User: What is the target?

Model: It is a HAD hydrolase family protein from an unclassified Streptomyces, possibly just one domain of it.

User: Where does this 73-residue minibinder sit?

Target: GCRPGSGRRSRGRVPRHIVVTGRPVPGVRGLLAALGYEGIAVCGQGAQVYDTASGRMLSALTLDRETAATALGKIEAETGALYAAVDQDGTDGHTLIEPGYRMAHPTLPARPVPHRDALWERPIAKVLVRHPELTDDELAATARSAVDGLATVTMAGPGTVELQPLGVTKATGLARAAELLGLGPADTLAFGDMPNDVPMLQWAAHGVAMANSHPELLAVADEITTSNEEDGVARVLERVYG

Starting binder: MELDLSAFSEEAIEQLERMAEKMKKALGEDSEASVSTFKMRDRNYFLLIVKKGDQKLGVIIDEDGDIIMMTIS

Co-folded model of the target and the binder:
């Protein structure tokens, strides 16, 4: 039979790869340039669709500031005092940081503010939360229960518990970007390793999980990779050139 | 569990090297690169991951050397 339509044999039409990232546009634009990427990027965990060629935000969803403040209060009622930061919306946004929040690796230009009320000076893309004692898993679980549908709680990696607008996932952002490129899920292959990748893997024609992925992701993947190999690039080069 | 390179073109291996260099330069020389493979519809793919701390770049490269998908986290 014919091979799948994702290969070189049909080249000469619109390229069909899309960058997907949890980072907001200002936090990834430099990296995209360093990688030489030109095209559409799904940013902000799906909330933003950005065109690197024009420098324009094609789509953006924000978290309502009153809703965010209410959600923080509900979480604190369960956890005790926590620390918050926000990523401002737009291509020129900053991360605003309340006193006590420790940002190890900011992805946006960071700006401390004197108190929590100052976090809300502009529309926001997401809220980042940290707790002085709870693990990230414990904080995320408690936050999901406490916010009770006010926001989506995600974990993008260690130290990254976030509140995002409802209904925003990498899958919904990818779907919007694919529509702009004239692609459907039948034209896509997706991979992931964490639970927030589940909707994207289910949306794509084929979902691939890494062998060391979270059990929730392994349960929905169509394919599972070989295990990651330390220094695998070096091993490939040795086999070819050695 | 071992990488099987016999199904991959020279172009795919060169793309893997180029992307690994770009991704390590972007995250820093102390970043860790790993490669895995998977097969789908009788075609072979590389999954290249480069990470440093909480930052992760991923790219899928097919057996002909074309980039299929990239992620940044």
């Amino acid at each position: 039979g014919c091979r799948p339509g994702s290969g070189r044999r049909s080249r000469g039409r619109v390229p069909r790869h899309i960058v997907v990232t949890g980072r907001p546009v200002p936090g990834v634009r430099g990296l995209l340039a360093a990688l030489g990427y030109e095209g559409i990027a799904v940013c902000g965990q799906g909330a933003q669709v950005y065109d690197t060629a024009s420098g324009r935000m094609l789509s953006a969803l924000t978290l309502d500031r009153e809703t965010a403040a209410t959600a923080l209060g509900k979480i604190e009622a369960e956890t005790g005092a926590l620390y918050a930061a926000v990523d401002q919306d737009g291509t020129d946004g900053h991360t605003l940081i309340e006193p006590g929040y420790r940002m190890a690796h900011p992805t946006l230009p960071a700006r401390p503010v004197p108190h929590r009320d100052a976090l809300w000076e502009r529309p926001i893309a997401k809220v980042l939360v940290r707790h002085p004692e709870l693990t990230d898993d414990e904080l995320a679980a408690t936050a999901r229960s406490a916010v009770d549908g006010l926001a989506t709680v995600t974990m993008a990696g260690p130290g990254t518990v976030e509140l995002q607008p409802l209904g925003v996932t990498k899958a919904t952002g990818l779907a919007r970007a694919a529509e702009l490129l004239g692609l459907g899920p039948a034209d896509t292959l997706a991979f992931g390793d964490m639970p927030n990748d589940v909707p994207m893997l289910q949306w794509a024609a084929h979902g691939v999980a890494m062998a060391n992925s979270h059990p929730e992701l392994l349960a929905v993947a169509d394919e599972i990779t070989t295990s990651n190999e330390e220094d695998g690039v070096a091993r490939v080069l040795e086999r070819v050139y050695g | 569990m071992e990488l099987d390179l016999s199904a991959f073109s020279e172009e795919a291996i060169e793309q893997l090297e180029r992307m690994a260099e770009k991704m390590k330069k972007a995250l820093g020389e102390d970043s860790e690169a790993s490669v895995s493979t998977f097969k789908m519809r009788d075609r072979n793919y590389f999954l290249l991951i480069v990470k440093k701390g909480d930052q992760k770049l991923g790219v899928i490269i097919d057996e002909d050397g074309d980039i299929i998908m990239m992620t940044i986290s």

Model: It covers a largely nonpolar site, including target strand residues Val20, Leu189 and Phe191 and helix residues Leu31, Leu35 and Val236. Every structure, and every gain, loss or tie, is a computational estimate. Each step mutates the baseline, the best binder so far.

User: Binder Asp62, in strand 3, grazes target Ser6. How does Asp62Asn compare with the start?

Model: It probably matches it, so the baseline stays. Asparagine makes no steady contact, suggesting this charge matters little.

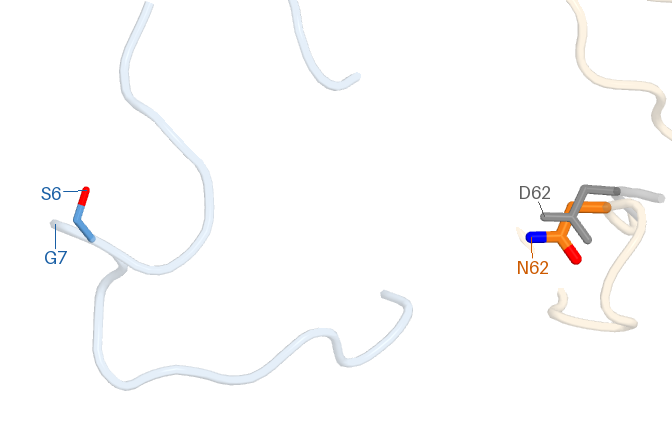
Asp62Asn near target Ser6 and Gly7, with the old side chain gray, the new one orange and target residues blue. In every panel, a dashed line is a polar contact in that particular model; only those that persist from model to model count as bonds in the text.

User: Binder Ile13 rests on target Val240, Ser34 skims Asn228, and Met69 lies against Val20, Ala190, Phe191 and Met200. Is binding better after Ile13Arg, Ser34Glu and Met69Ser?

Model: Predicted binding is about unchanged, and none is kept. Arg13 has no steady partner, while Glu34 and Ser69 only brush the target. The lost packing may be dispensable, or offset by new contacts from binder Leu3 and Val35 to target Val236.

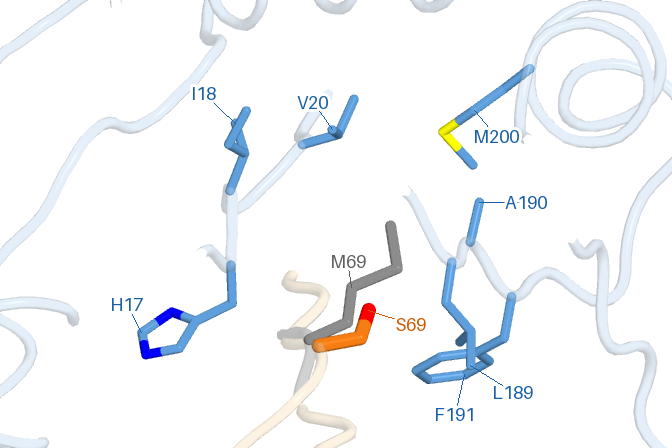
Met69Ser near target Val20, Ala190, Phe191 and Met200.

User: Binder Ser73 ends strand 4 with a backbone hydrogen bond to target Arg23. Does Ser73His make a weaker or stronger partner?

Model: Neither, by prediction, so serine stays. Histidine keeps the bond, which needs no particular side chain.

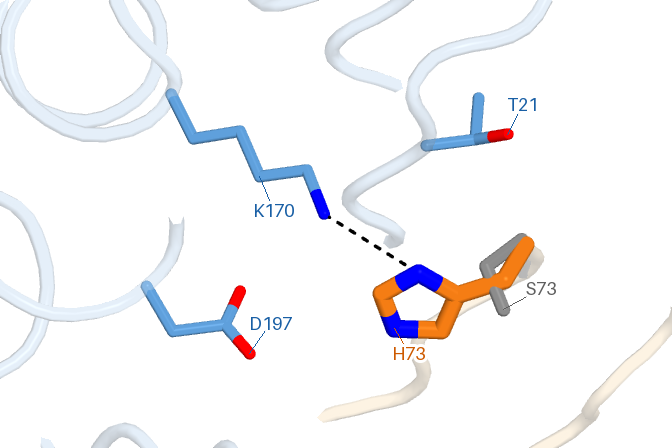
Ser73His near target Thr21, Lys170 and Asp197.

User: Binder Glu11, in helix 1, has no steady target contact. Is binding impaired by Glu11Leu?

Model: No, it is predicted to be preserved, and the baseline stands. Leucine finds no partner either, probably being too far away.

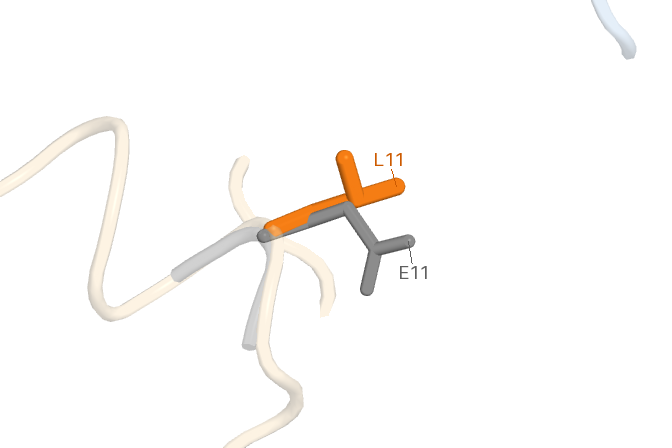
Glu11Leu, with the old binder laid onto the new pose and no target residue close enough to draw.

User: Binder Met1 has no steady contact, Glu17 leans on target Leu237, and Arg41 packs and hydrogen-bonds with target His206. How do Met1Arg, Glu17Val and Arg41Tyr fare?

Model: Together they probably match the baseline and are not kept. Val17 still meets target Leu237, Arg1 skims Thr226 and Glu229, and Tyr41 loses the hydrogen bond. Small effects could be cancelling.

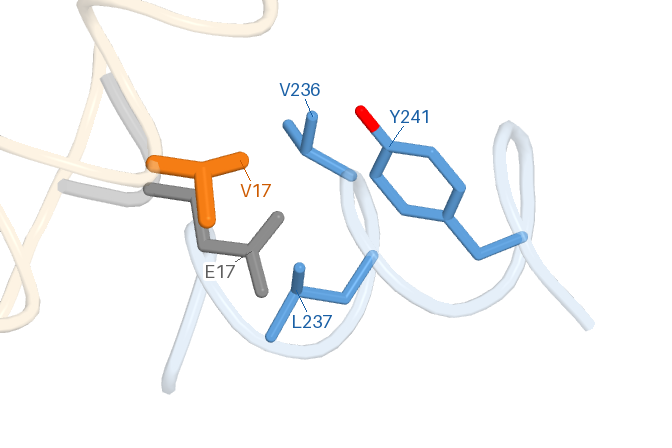
Glu17Val near target Val236, Leu237 and Tyr241.

User: Binder Tyr45, in strand 2, rests against target Leu189. Is binding better after Tyr45Leu?

Model: It is predicted to be about the same, so tyrosine stays. The pose is too uncertain to say what leucine touches.

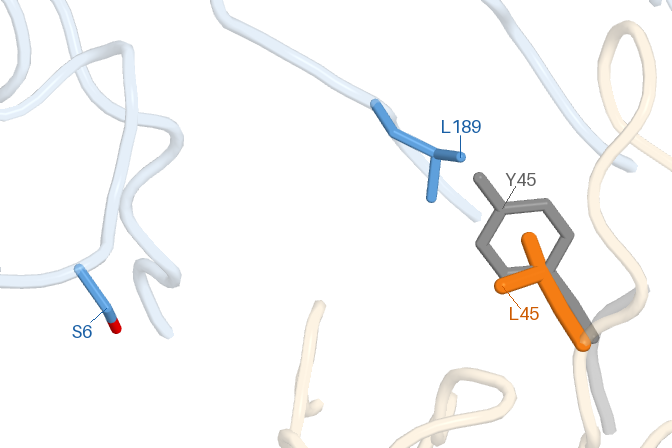
Tyr45Leu near target Ser6 and Leu189.

User: Binder Ser36, in strand 1, lightly touches target Thr225 through Asn228. Is the Ser36Ala variant weaker or stronger?

Model: Stronger, the prediction suggests, and it becomes the baseline. Alanine settles against target Thr225. Removing a hydroxyl with no steady hydrogen bond to the target may make this spot easier to bury.

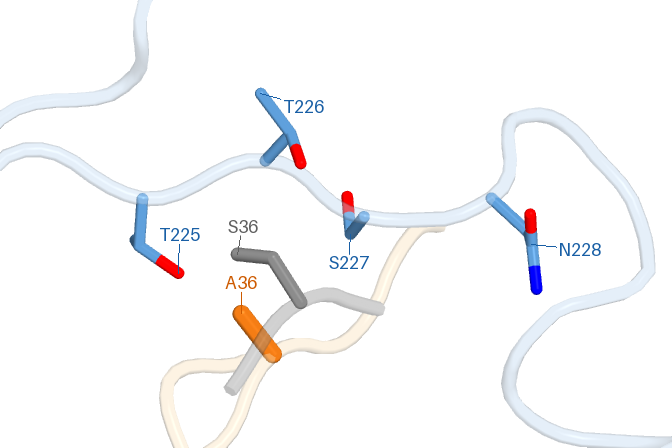
Ser36Ala near target Thr225, Thr226, Ser227 and Asn228.

User: Binder Met40 contacts target Leu189 and His206, Gln55 grazes Arg23, and Met69 covers Val20, Ala190 and Met200. Is binding impaired by Met40Phe, Gln55Ser and Met69Ser?

Model: Not at all; predicted binding is enhanced, and all three carry forward. Phe40 keeps methionine's partners and adds target Ala205. Ser55 hydrogen-bonds to target Arg23, and Ser69 to the Leu189 backbone. Broader packing and new polar bonds may both help, but none earns the credit alone, and Met69Ser also appears in an earlier tie.

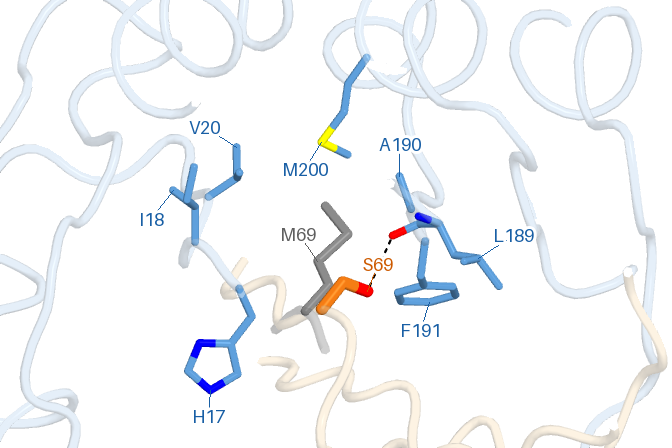
Met69Ser near target Val20, Leu189, Ala190 and Met200.

User: Binder Leu47, in strand 2, sits on target Phe191. How does Leu47Val compare with the baseline?

Model: It probably underperforms, so leucine stays. Valine still touches target Phe191 and adds Met210, but binder Ala26 loses target Leu35 and binder Phe40 loses target Ala205. The shorter side chain may change how the sheet seats, though other contacts form and the cause is unclear.

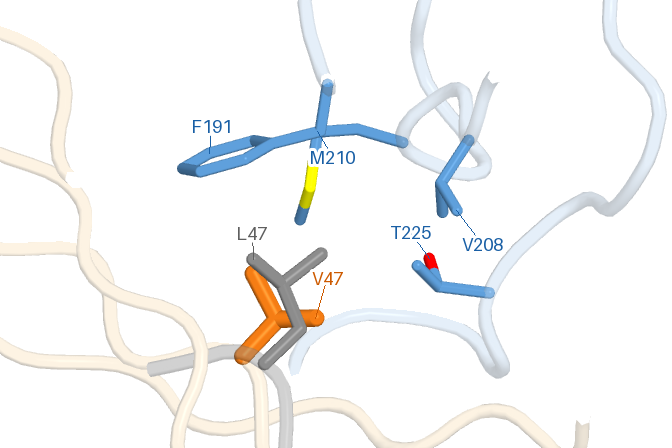
Leu47Val near target Phe191, Val208, Met210 and Thr225.

User: Binder Ile60, in strand 3, meets target Leu189 and Ala190. Is binding better after Ile60Trp?

Model: No better and no worse in the prediction, so isoleucine stays. Tryptophan reaches target Met210 and the pose shifts. Its bulk seems to trade contacts: binder Leu3 gains target Glu229 and Asp231, while binder Leu16 loses target Val236.

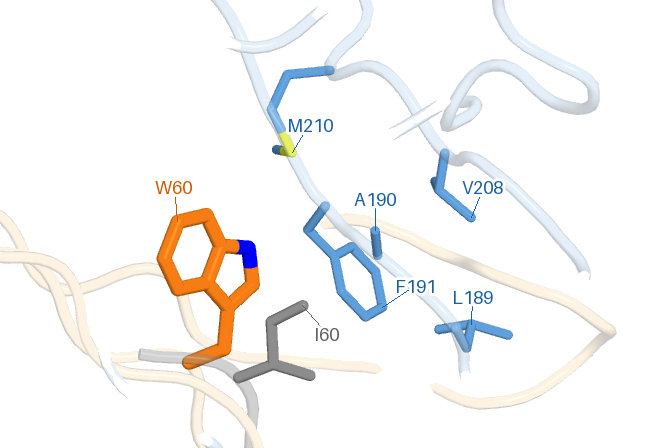
Ile60Trp near target Leu189, Ala190, Phe191 and Met210.

User: Binder loop residue Asp54 touches and hydrogen-bonds to target His105. Is the Asp54Glu variant weaker or stronger?

Model: Apparently neither, as computed, and it is not kept. The longer acid lies against target His105 and Pro158 without the hydrogen bond, perhaps an even exchange.

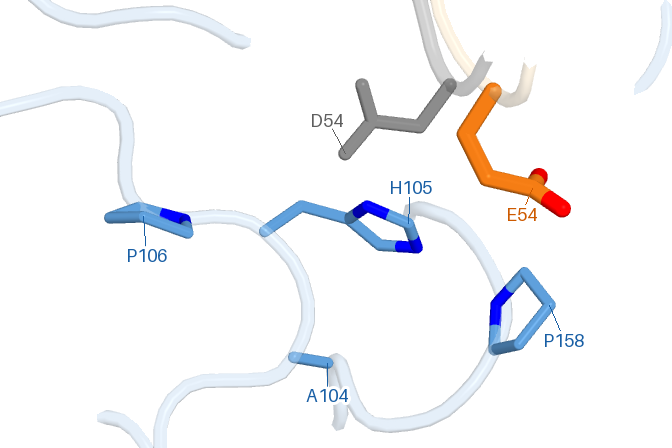
Asp54Glu near target His105 and Pro158.

User: Binder Leu57, in strand 3, contacts target Leu31 and Leu35. Is binding impaired by Leu57Ile?

Model: No, it is predicted to improve, giving a new baseline. Here isoleucine packs only against target Leu35, so contacts do not explain the gain. Its beta-branched shape may suit the strand.

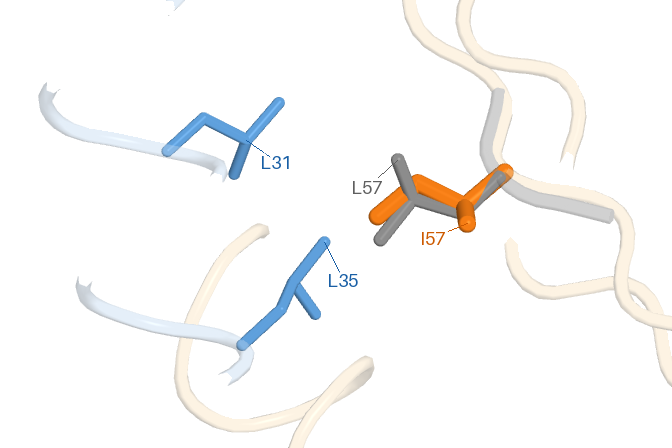
Leu57Ile near target Leu31 and Leu35.

User: Binder Lys56 lies on target Phe191 and forms a salt bridge with Asp193. Binder Asp66 has no steady contact, and Met70 touches target Val19 and pairs backbones with Val20. How do Lys56Ser, Asp66Asn and Met70Gln fare?

Model: They probably underperform the baseline and are dropped. Asn66 meets target Pro15, and Gln70 keeps its contacts while adding a hydrogen bond to target His17. Ser56, however, loses both the salt bridge and the packing, a plausible cause that this step cannot isolate.

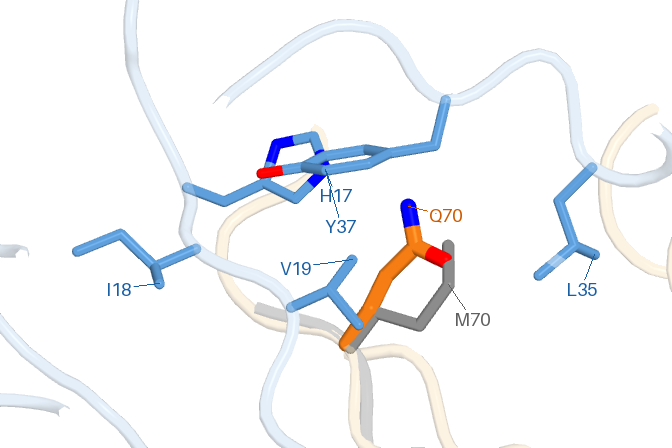
Met70Gln near target His17, Ile18 and Val19.

User: Binder Thr71, in strand 4, hydrogen-bonds to the target Phe191 backbone. Is binding better after Thr71Met?

Model: No, it is predicted to be worse, so threonine stays. Methionine contacts target Val20, Phe191 and Met200, but loses that bond, and binder Lys56 stops packing against target Asp193. A small, beta-branched residue may fit better here.

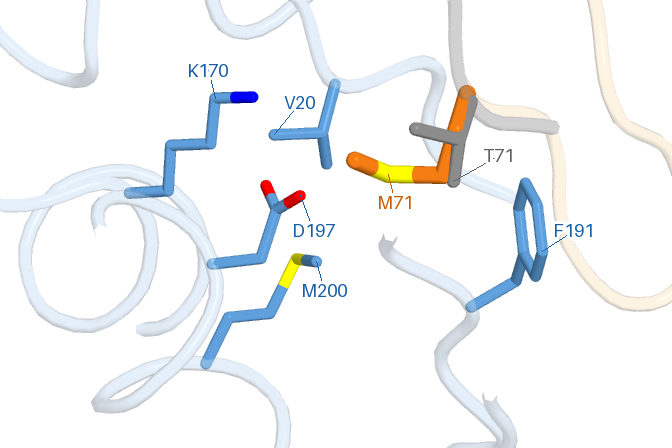
Thr71Met near target Val20, Phe191 and Met200.

User: Binder Glu17 rests on target Leu237, and Asp54 has no steady contact in this baseline. Do Glu17Leu and Asp54Leu make a weaker or stronger partner?

Model: Stronger, by prediction, and both are kept. Leu17 spans target Val236 and Leu237, while Leu54 covers His105 and Pro158. Replacing acids with leucine plausibly suits these surfaces, though their shares are unknown. Glu54 reaches the same partners without a gain, so contact alone seems insufficient. Binder Thr71 also loses its hydrogen bond, suggesting that bond is not essential.

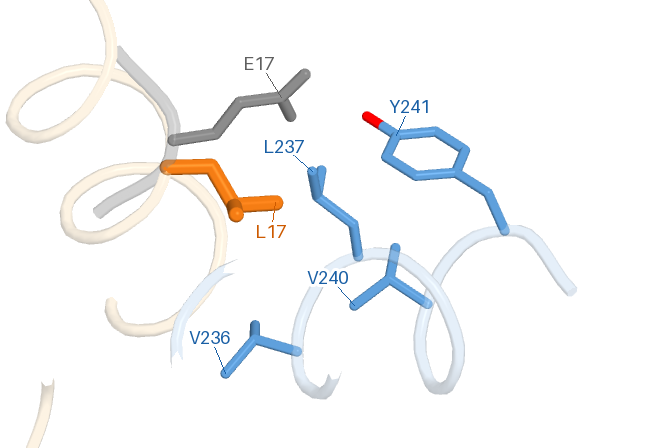
Glu17Leu near target Val236, Leu237, Val240 and Tyr241.

User: Which design is best overall?

Model: The one carrying Glu17Leu, Ser36Ala, Met40Phe, Asp54Leu, Gln55Ser, Leu57Ile and Met69Ser. It is predicted to be far better than the start, with a confidently modelled interface.

Final binder: MELDLSAFSEEAIEQLLRMAEKMKKALGEDSEASVATFKFRDRNYFLLIVKKGLSKIGVIIDEDGDIISMTIS

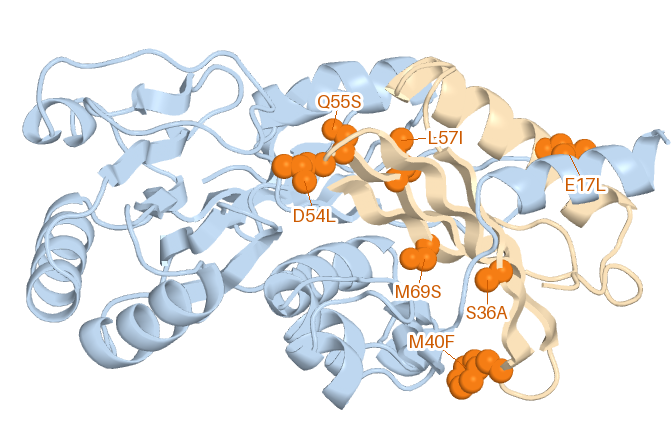
The final complex, with the target pale blue, the binder pale orange and side chains that differ from the start as orange spheres.

User: What does this target want from a binder?

Model: The predictions favor a nonpolar sheet face, with binder Phe38, Phe40, Leu47, Ile49 and Ile60 over the target patch around Leu189 and Phe191. Binder Met70 and Ile72 pair backbones with target Val20. Single mutations support alanine at binder position 36 and isoleucine at 57. Grouped mutations support phenylalanine at 40, leucines at 17 and 54, and serines at 55 and 69, where they can hydrogen-bond.

The predictions argue against shortening binder Leu47 to valine or enlarging Thr71 to methionine and, less certainly, against removing the salt bridge from binder Lys56 to target Asp193. Extra bulk at binder positions 60 and 73 brings no predicted benefit.